# A minibinder against ethanolamine kinase

This site on ethanolamine kinase from Sauria is a broad, mostly helical surface where aromatic and aliphatic side chains lie among lysines and arginines. A binder has to shield the oily patches from water without burying unpaired charges. The starting 93-residue minibinder covered it with a helix and a five-stranded sheet.

Target: SSSSSSCRGFDIANHFCEWVYSYAHDEWPFYTASPENYPSREQQLHFIRCYLEEAGGKADPPSPEEQDRLEAKMLLEISRFTLASHFFWGLWSILQAKISTIEFGYLEYAQGRFEAYFQQKARGE

Starting binder: DRISEIIDELEDFVDEFEEEDYVEIIIPTGPDDDDDDDDDDDYVRVRAYRNDDDDTITIELEFVDPDTIYLYVEFFDDDGEYFLYFELEPDDV

The two are predicted to dock like this:
């Protein structure tokens, strides 16, 4: 099934968070987190511009002022869903700690996601 | 510490879900001071329940801060396939 367009902020938030985590680590906890890899504002804007160009099709491009407003609105949307992403994946990791047979630091991962949640909440508000 | 408490509460929530068909918890997420805790609306409500029709599990999250975001996640099988649905409250005027 297809995701609705109302899911895009969550999908993009998850994508940006993927820059931080690598799951190719072969020692406990079997992932690494590098918060410095989170995309800079310039990198986020570059992604958003490409995204908006694909969504706009052949329509006339907006004025620079309209483009700035669209980008700002989308950054805010992504920021709201980044909090949701951190909390959800923290919760998901706690669930996996109980049911998964895969050797992975699920509780360490959950702690990191909740730390990121509160760090961003303090900044964004 | 707050995160340790949240993890403990969520572990208990998951354990309860193993025994129950529906569980719900509210996790306060507002500022960690007590001046405004009675009037502080920031929280995440977590609901988990089993869907009899197709043996899936739904997890609903309601993020209240101060806008409300609902995130619905439904798990279809062991492959981790899931469907996401959410809706935003109309913001601002």
């Amino acid at each position: 099934s297809s995701s609705s367009s109302s899911c895009r902020g969550f999908d993009i938030a998850n994508h940006f968070c993927e820059w931080v985590y690598s799951y190719a680590h072969d020692e406990w906890p079997f992932y690494t987190a590098s918060p410095e890899n989170y995309p800079s504002r310039e990198q986020q804007l570059h992604f958003i511009r490409c995204y908006l160009e694909e969504a706009g099709g052949k329509a006339d491009p907006p004025s620079p002022e309209e483009q700035d407003r669209l980008e700002a609105k989308m950054l805010l949307e992504i920021s709201r869903f980044t909090l949701a992403s951190h909390f959800f994946w923290g919760l998901w990791s706690i669930l996996q700690a109980k049911i998964s047979t895969i050797e992975f630091g699920y509780l360490e991962y959950a702690q990191g996601r909740f730390e990121a949640y509160f760090q961003q909440k303090a900044r964004g508000e | 510490d707050r995160i340790s408490e949240i993890i403990d509460e969520l572990e208990d929530f998951v354990d309860e879900f193993e025994e129950e068909d529906y569980v719900e918890i509210i996790i306060p997420t507002g500022p960690d001071d007590d001046d405004d805790d009675d009037d502080d609306d920031d929280y995440v409500r977590v609901r988990a329940y089993r869907n009899d029709d197709d043996d899936t599990i739904t997890i609903e999250l309601e993020f209240v801060d101060p806008d409300t975001i609902y995130l619905y996640v439904e798990f279809f099988d062991d492959d981790g396939e899931y469907f996401l649905y959410f809706e935003l409250e109309p913001d601002d005027v």

All structures and binding effects here were computed, not measured. Each design mutated the best design so far and replaced it only if predicted to bind better.

## The edges of the site

The first design changed binder Asp67 to Tyr and Leu84 to Phe. Asp67, in a loop, had formed a salt bridge with target Arg80, and Leu84, on strand 5, had touched target Phe10. Carrying both mutations, the binder was predicted to attach about as firmly. Tyr67 met Arg80 without a charge pair, while Phe84 reached target Phe88, Trp89 and Trp92. A loss and a gain may have cancelled.

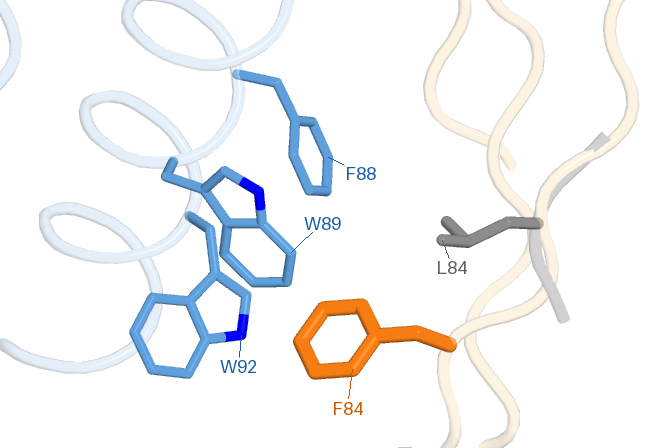
Leu84 to Phe near target Phe88, Trp89 and Trp92, with the old binder laid onto the new pose (old side chain gray, new orange, target blue). In every panel, a dashed line is a polar contact in that particular model; a bond that most other predictions lack is treated as absent in the text.

Next came Glu11 to Trp in helix 1 and Ile27 to Val on strand 1, where the old residues had touched target Lys98 and Phe87, respectively. This form performed on a par with the starting binder in the prediction. Both contacts survived, and Trp11 also reached target Leu107 to no evident benefit.

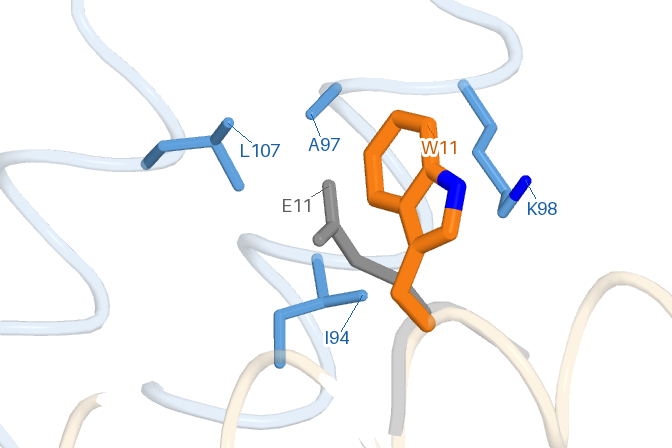
Glu11 to Trp, with target Ile94, Ala97, Lys98 and Leu107.

Asp67 to Glu and Leu84 to Arg revisited the binder's partners for target Arg80 and Phe10. The variant was predicted to bind better and became the best design so far. Glu67 kept the salt bridge, while Arg84 found no lasting partner. The binder shifted, and its backbone at Asp79 and Gly80 hydrogen-bonded to target Gln96 and Trp92. That repositioning may explain the gain, but neither mutation can be credited alone.

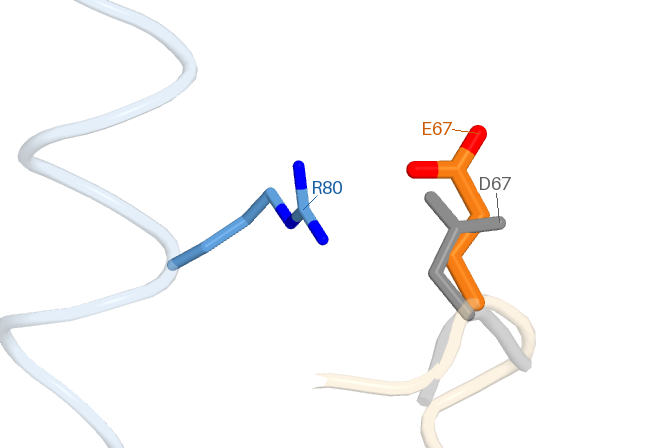
Asp67 to Glu, with target Arg80.

Glu18 to Leu altered a helix residue with no consistent target contact, and Leu88 to Ala shortened a strand 5 residue beside target Ser3. With these, computed binding came out about equal to the best design so far. Leu18 reached target Ile99 and Ala88 lost contact, apparently an even trade.

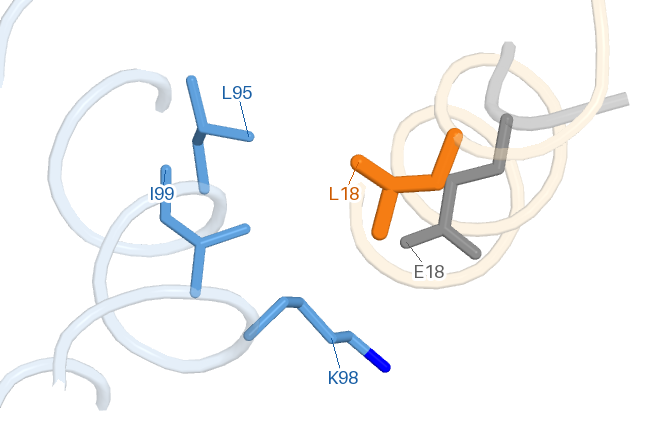
Glu18 to Leu, with target Leu95, Lys98 and Ile99.

## Around target Leu91 and Phe87

Leu10 to His and Asp15 to Ser both fell in helix 1. Leu10 had nestled among target Leu91, Ile94 and Phe114, and Asp15 had paired with target Lys98. The binder ended up far worse in predicted binding, and its placement was too uncertain to read contacts from. A polar ring in an oily pocket and a missing salt bridge were both plausible causes.

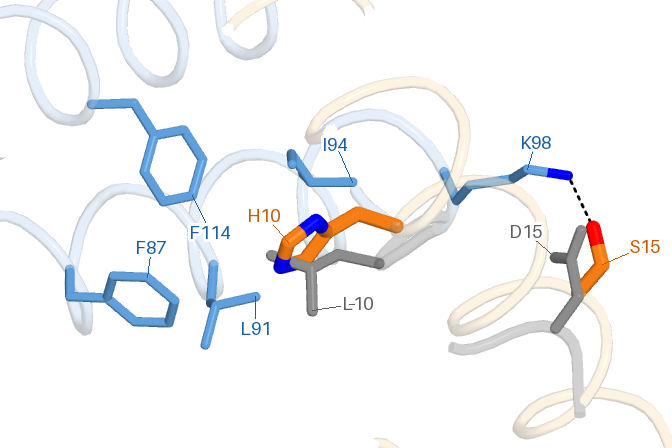
Leu10 to His and Asp15 to Ser, with target Phe87, Leu91, Ile94, Lys98 and Phe114.

The next design combined Val44 to Tyr on strand 2 with Glu87 to Met on strand 5. Val44 had touched target Phe87, while Glu87 had lain against target Cys7 and Phe81, near the like-charged Glu77. So changed, the binder was expected to attach less firmly. Tyr44 added target Tyr117, and Met87 kept only Phe81. Contacts shifted elsewhere too, suggesting that the larger ring disturbed the fit.

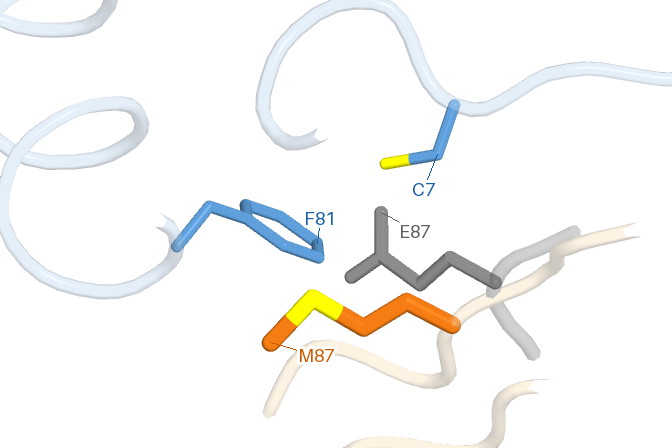
Glu87 to Met, with target Cys7 and Phe81.

Glu87 to Arg reversed that same charge, alongside Phe63 to Leu on strand 3, whose ring had covered target Ala84 and Phe87. This form was modelled as on a par with the best design so far. Leu63 retained only Ala84, and Arg87 just grazed target Ser6. Removing the repulsion with target Glu77 brought no net gain, perhaps because packing was lost too.

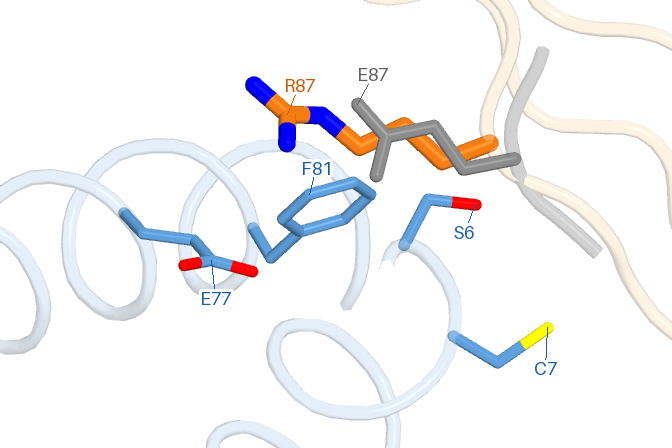
Glu87 to Arg, with target Ser6, Cys7, Glu77 and Phe81.

Val46 to Asp on strand 2 and Phe63 to Trp changed binder residues that had both rested against target Phe87. The variant was predicted to bind far worse, and no reliable complex emerged. Burying a carboxylate against an aromatic ring is costly because it gives up water without gaining a partner. The bulkier Trp63 may also have crowded the interface.

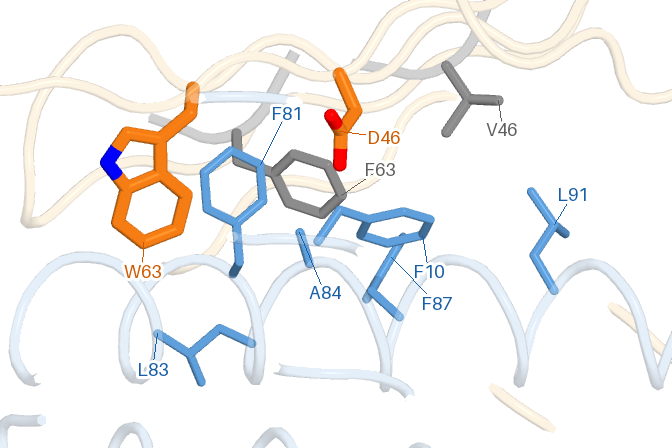
Phe63 to Trp and Val46 to Asp, with target Phe10, Phe81, Leu83, Ala84, Phe87 and Leu91.

Leu10 to Trp enlarged the residue between target Leu91, Ile94 and Phe114, while Pro90 to Gln changed a loop residue with no regular partner. Predicted binding came out weaker than for the best design so far. Trp10 still met Leu91 and Ile94 and hydrogen-bonded to the Leu91 backbone, but lost Phe114. Gln90 reached target Phe81. Several other contacts disappeared, as if the indole were too large for the pocket.

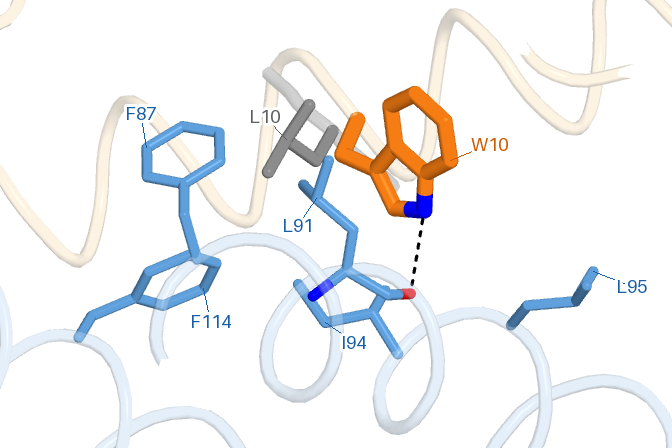
Leu10 to Trp, with target Phe87, Leu91, Ile94, Leu95 and Phe114.

## Helix 1 and the sheet beside it

Ile3 to Thr was paired with Leu88 to Val. Helix residue Ile3 had touched target Gln111, Phe114, Glu115 and Phe118, and Leu88 had touched target Ser3. The binder ended up about level in predicted binding. Thr3 lost only Phe118, and Val88 came away from the target. Threonine's branched shape probably preserved enough of the fit on this partly polar patch.

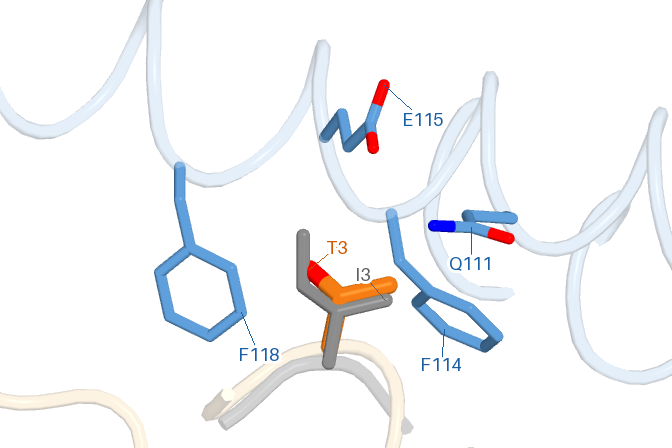
Ile3 to Thr, with target Gln111, Phe114, Glu115 and Phe118.

Glu11 to Asn came with Leu71 to Thr on strand 4. Glu11 had lain along target Ile94 and Lys98, and Leu71 against target Phe10. Carrying these mutations, the binder was predicted to hold less firmly. Asn11 kept only Lys98, Thr71 lost contact, and nearby binder Ile69 left target Arg80 and Phe81. Since position 11 had tolerated Trp, loosened packing along strand 4 seemed the likelier cause.

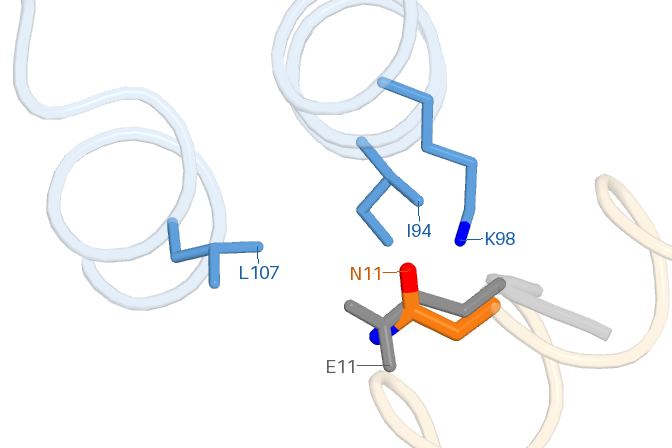
Glu11 to Asn, with target Ile94, Lys98 and Leu107.

Ile7 to Leu and Leu10 to Lys changed helix neighbours that had shared target Ile94 and Phe114, with Ile7 also meeting Gln111 and Leu10 meeting Leu91. This form performed far worse than the best design so far in the prediction, with no trustworthy binding arrangement. A charge in the nonpolar pocket was the main suspect, although Leu7 was never tested separately.

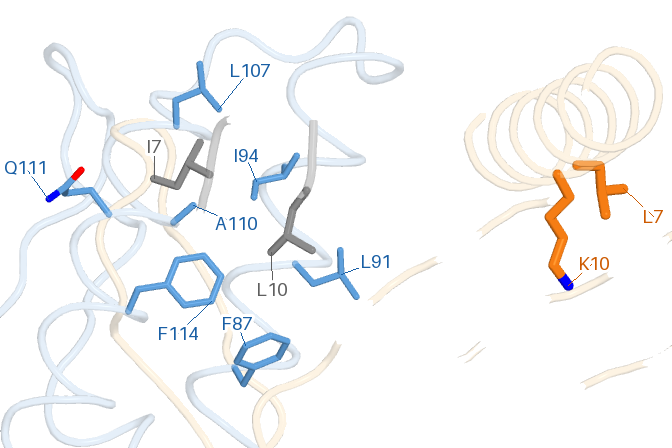
Leu10 to Lys and Ile7 to Leu, laid onto the earlier design's pose, with target Phe87, Leu91, Ile94, Leu107, Ala110, Gln111 and Phe114.

## Strand 5, the loops and the helix

Arg84 to Phe and Leu88 to Ala both lay on strand 5, where Arg84 had lacked a stable partner and Leu88 had touched target Ser3. The variant was predicted to bind better and became the best design so far. The binder shifted, with Phe84 against target Ser1, Ser3, Trp89 and Trp92, and Ala88 against target Cys7 and Phe81. The Phe84 backbone hydrogen-bonded to target Ser2 and Ser4, pairing strand 5 with the target's N-terminal strand. Each substitution had appeared in an earlier design with no net gain, so the benefit probably depended on their combination or the surrounding sequence.

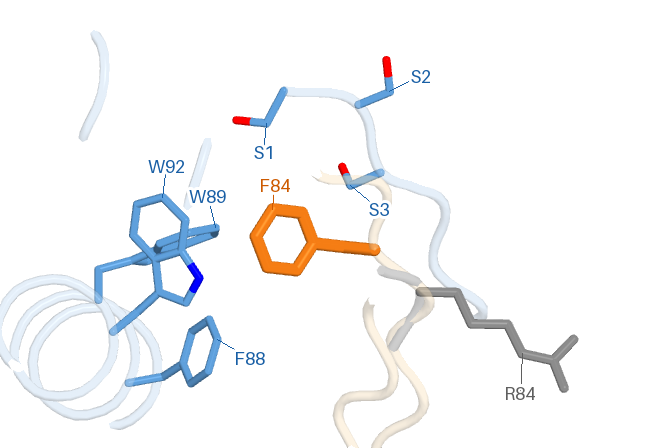
Arg84 to Phe, with target Ser1, Ser2, Ser3, Phe88, Trp89 and Trp92.

Ile27 to Val shortened a residue touching target Phe87, and Glu67 to Tyr replaced the salt-bridge partner of target Arg80. With both, computed binding was about equal to the best design so far. Val27 still reached Phe87, and Tyr67 lay against Arg80. An aromatic ring can interact well with arginine, which may have made up for the lost charge pair.

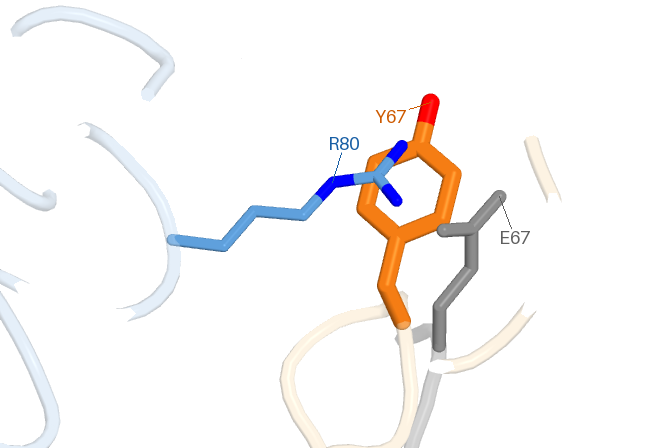
Glu67 to Tyr, with target Arg80.

Ile6 to Lys in the helix was combined with Val44 to Ile; the old residues had touched target Phe118 and Phe87, respectively. The binder ended up far worse in predicted binding. Both contacts remained, and Ile44 added target Tyr117, while binder Ile7 lost target Ile94 and binder Asp65 lost target Lys121. These modest changes did not explain so large a drop, though a charge beside Phe118 or crowding at position 44 could have contributed.

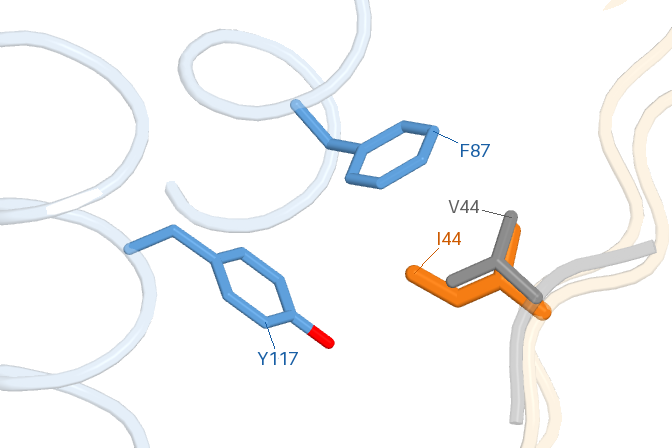
Val44 to Ile, with target Phe87 and Tyr117.

Tyr82 to Pro and Val93 to Asn followed. On strand 5, Tyr82 had made a backbone hydrogen bond with target Ser2, touched Trp92 and hydrogen-bonded to Gln96. At the binder's C-terminus, Val93 had touched target Leu76 and Glu77, with a backbone hydrogen bond to Lys73. This binder was expected to attach less firmly. Neither new residue held a contact, and binder Phe84 lost its bond to Ser2. Proline lacks a backbone NH and fits strands poorly, so it probably frayed the pairing.

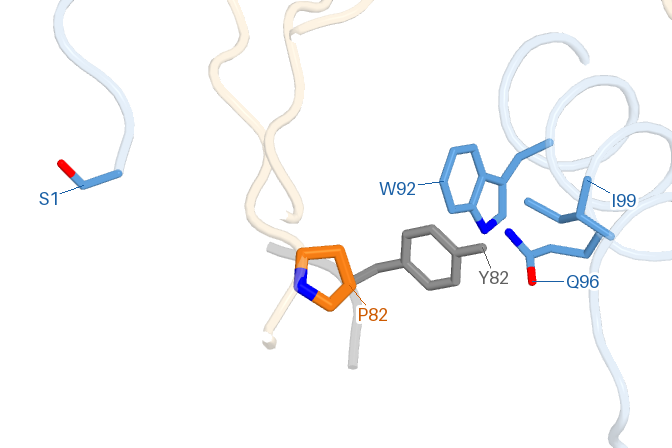
Tyr82 to Pro, with target Ser1, Trp92, Gln96 and Ile99.

Glu11 to Ile replaced a neighbour of target Lys98, while Pro31 to Leu changed a loop residue that had no persistent contact. This form was modelled as on a par with the best design so far. Ile11 only brushed target Ile94 and Leu107. Leu31 reached target Lys121 and Ala122, but binder Asp65 lost Lys121, so the loop seemed merely to exchange one contact for another.

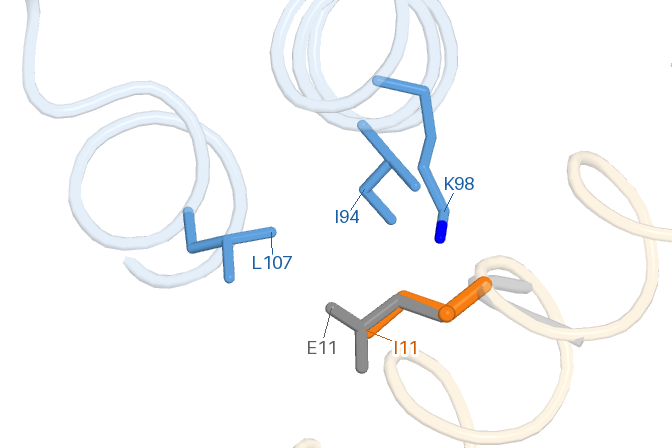
Glu11 to Ile, with target Ile94, Lys98 and Leu107.

Pro31 to Leu appeared again with Ile6 to Val, at the helix position facing target Phe118. The variant was predicted to bind about as well. Leu31 made the same exchange, and Val6 touched both target Phe114 and Phe118. A smaller nonpolar residue apparently served this aromatic patch adequately.

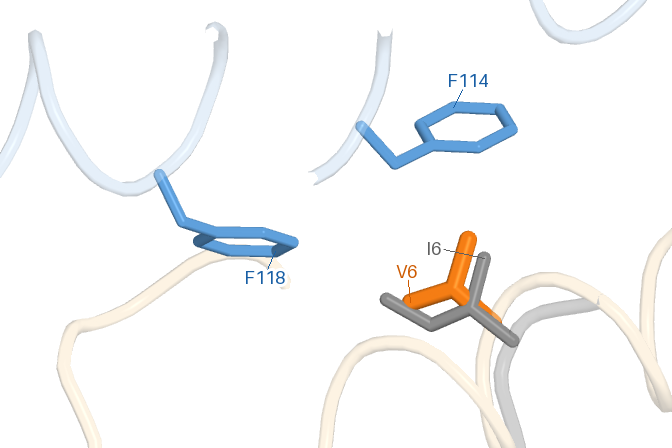
Ile6 to Val, with target Phe114 and Phe118.

Phe86 to Val on strand 5 came with Asp91 to Asn in the following loop. Phe86 had touched target Ser3, Ser5, Phe10, Phe88 and Trp89, with backbone hydrogen bonds to Ser4 and Ser6. Asp91 had only skimmed target Ser6 and Glu77. Predicted binding came out weaker than for the best design so far. Val86 kept just Phe10 and the Ser4 bond, while Asn91 remained marginal. Valine was probably too small to fill the aromatic cluster.

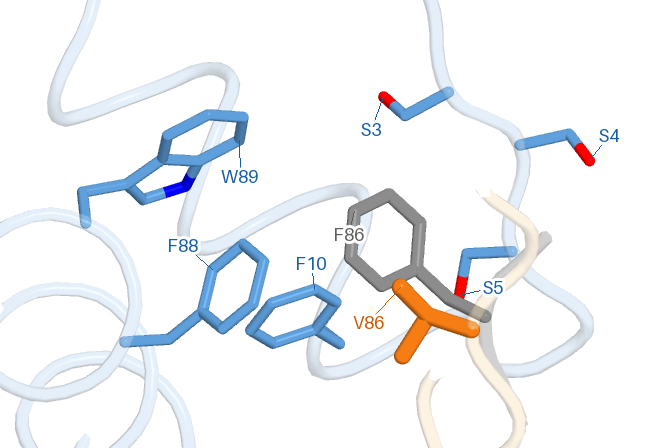
Phe86 to Val, with target Ser3, Ser4, Ser5, Phe10, Phe88 and Trp89.

## What the site asks of a binder

The best design overall carried Asp67 to Glu, Leu84 to Phe (by way of Arg) and Leu88 to Ala. It was predicted to bind better than the starting binder, with a confidently modelled interface.

Final binder: DRISEIIDELEDFVDEFEEEDYVEIIIPTGPDDDDDDDDDDDYVRVRAYRNDDDDTITIELEFVDPETIYLYVEFFDDDGEYFFYFEAEPDDV

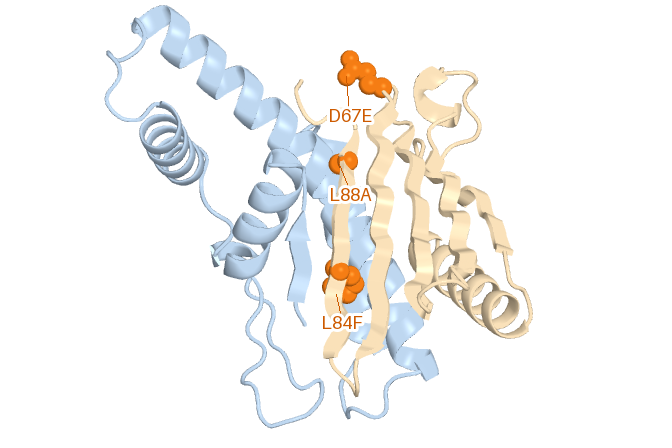
The whole final complex, with the target pale blue, the binder pale orange and side chains that differ from the start as orange spheres.

The predictions favored a closely fitted nonpolar centre. Binder Ile3, Ile6, Ile7 and Leu10 covered target Leu91, Ile94, Phe114 and Phe118, while Ile27, Val44, Leu61 and Phe63 surrounded target Phe87, and Leu71 met target Phe10 and Phe88. They also favored an intact strand 5 paired with the target's N-terminal serines, with aromatics at binder positions 82, 84 and 86 facing target Phe88, Trp89 and Trp92, and alanine at 88.

At the rim, binder Asp15, Asp42, Asp65 and Glu67 paired with target Lys98, Lys121 and Arg80, although position 67 also accepted tyrosine. Extra nonpolar contacts from positions 11, 18 and 31 brought no predicted net gain.

Because mutations came in pairs, the warnings remain inferences. The predictions argued against charge at binder positions 6, 10 and 46, a polar residue at 10 or 71, extra bulk at 10, 44 or 63, proline at 82, and a small side chain at 86.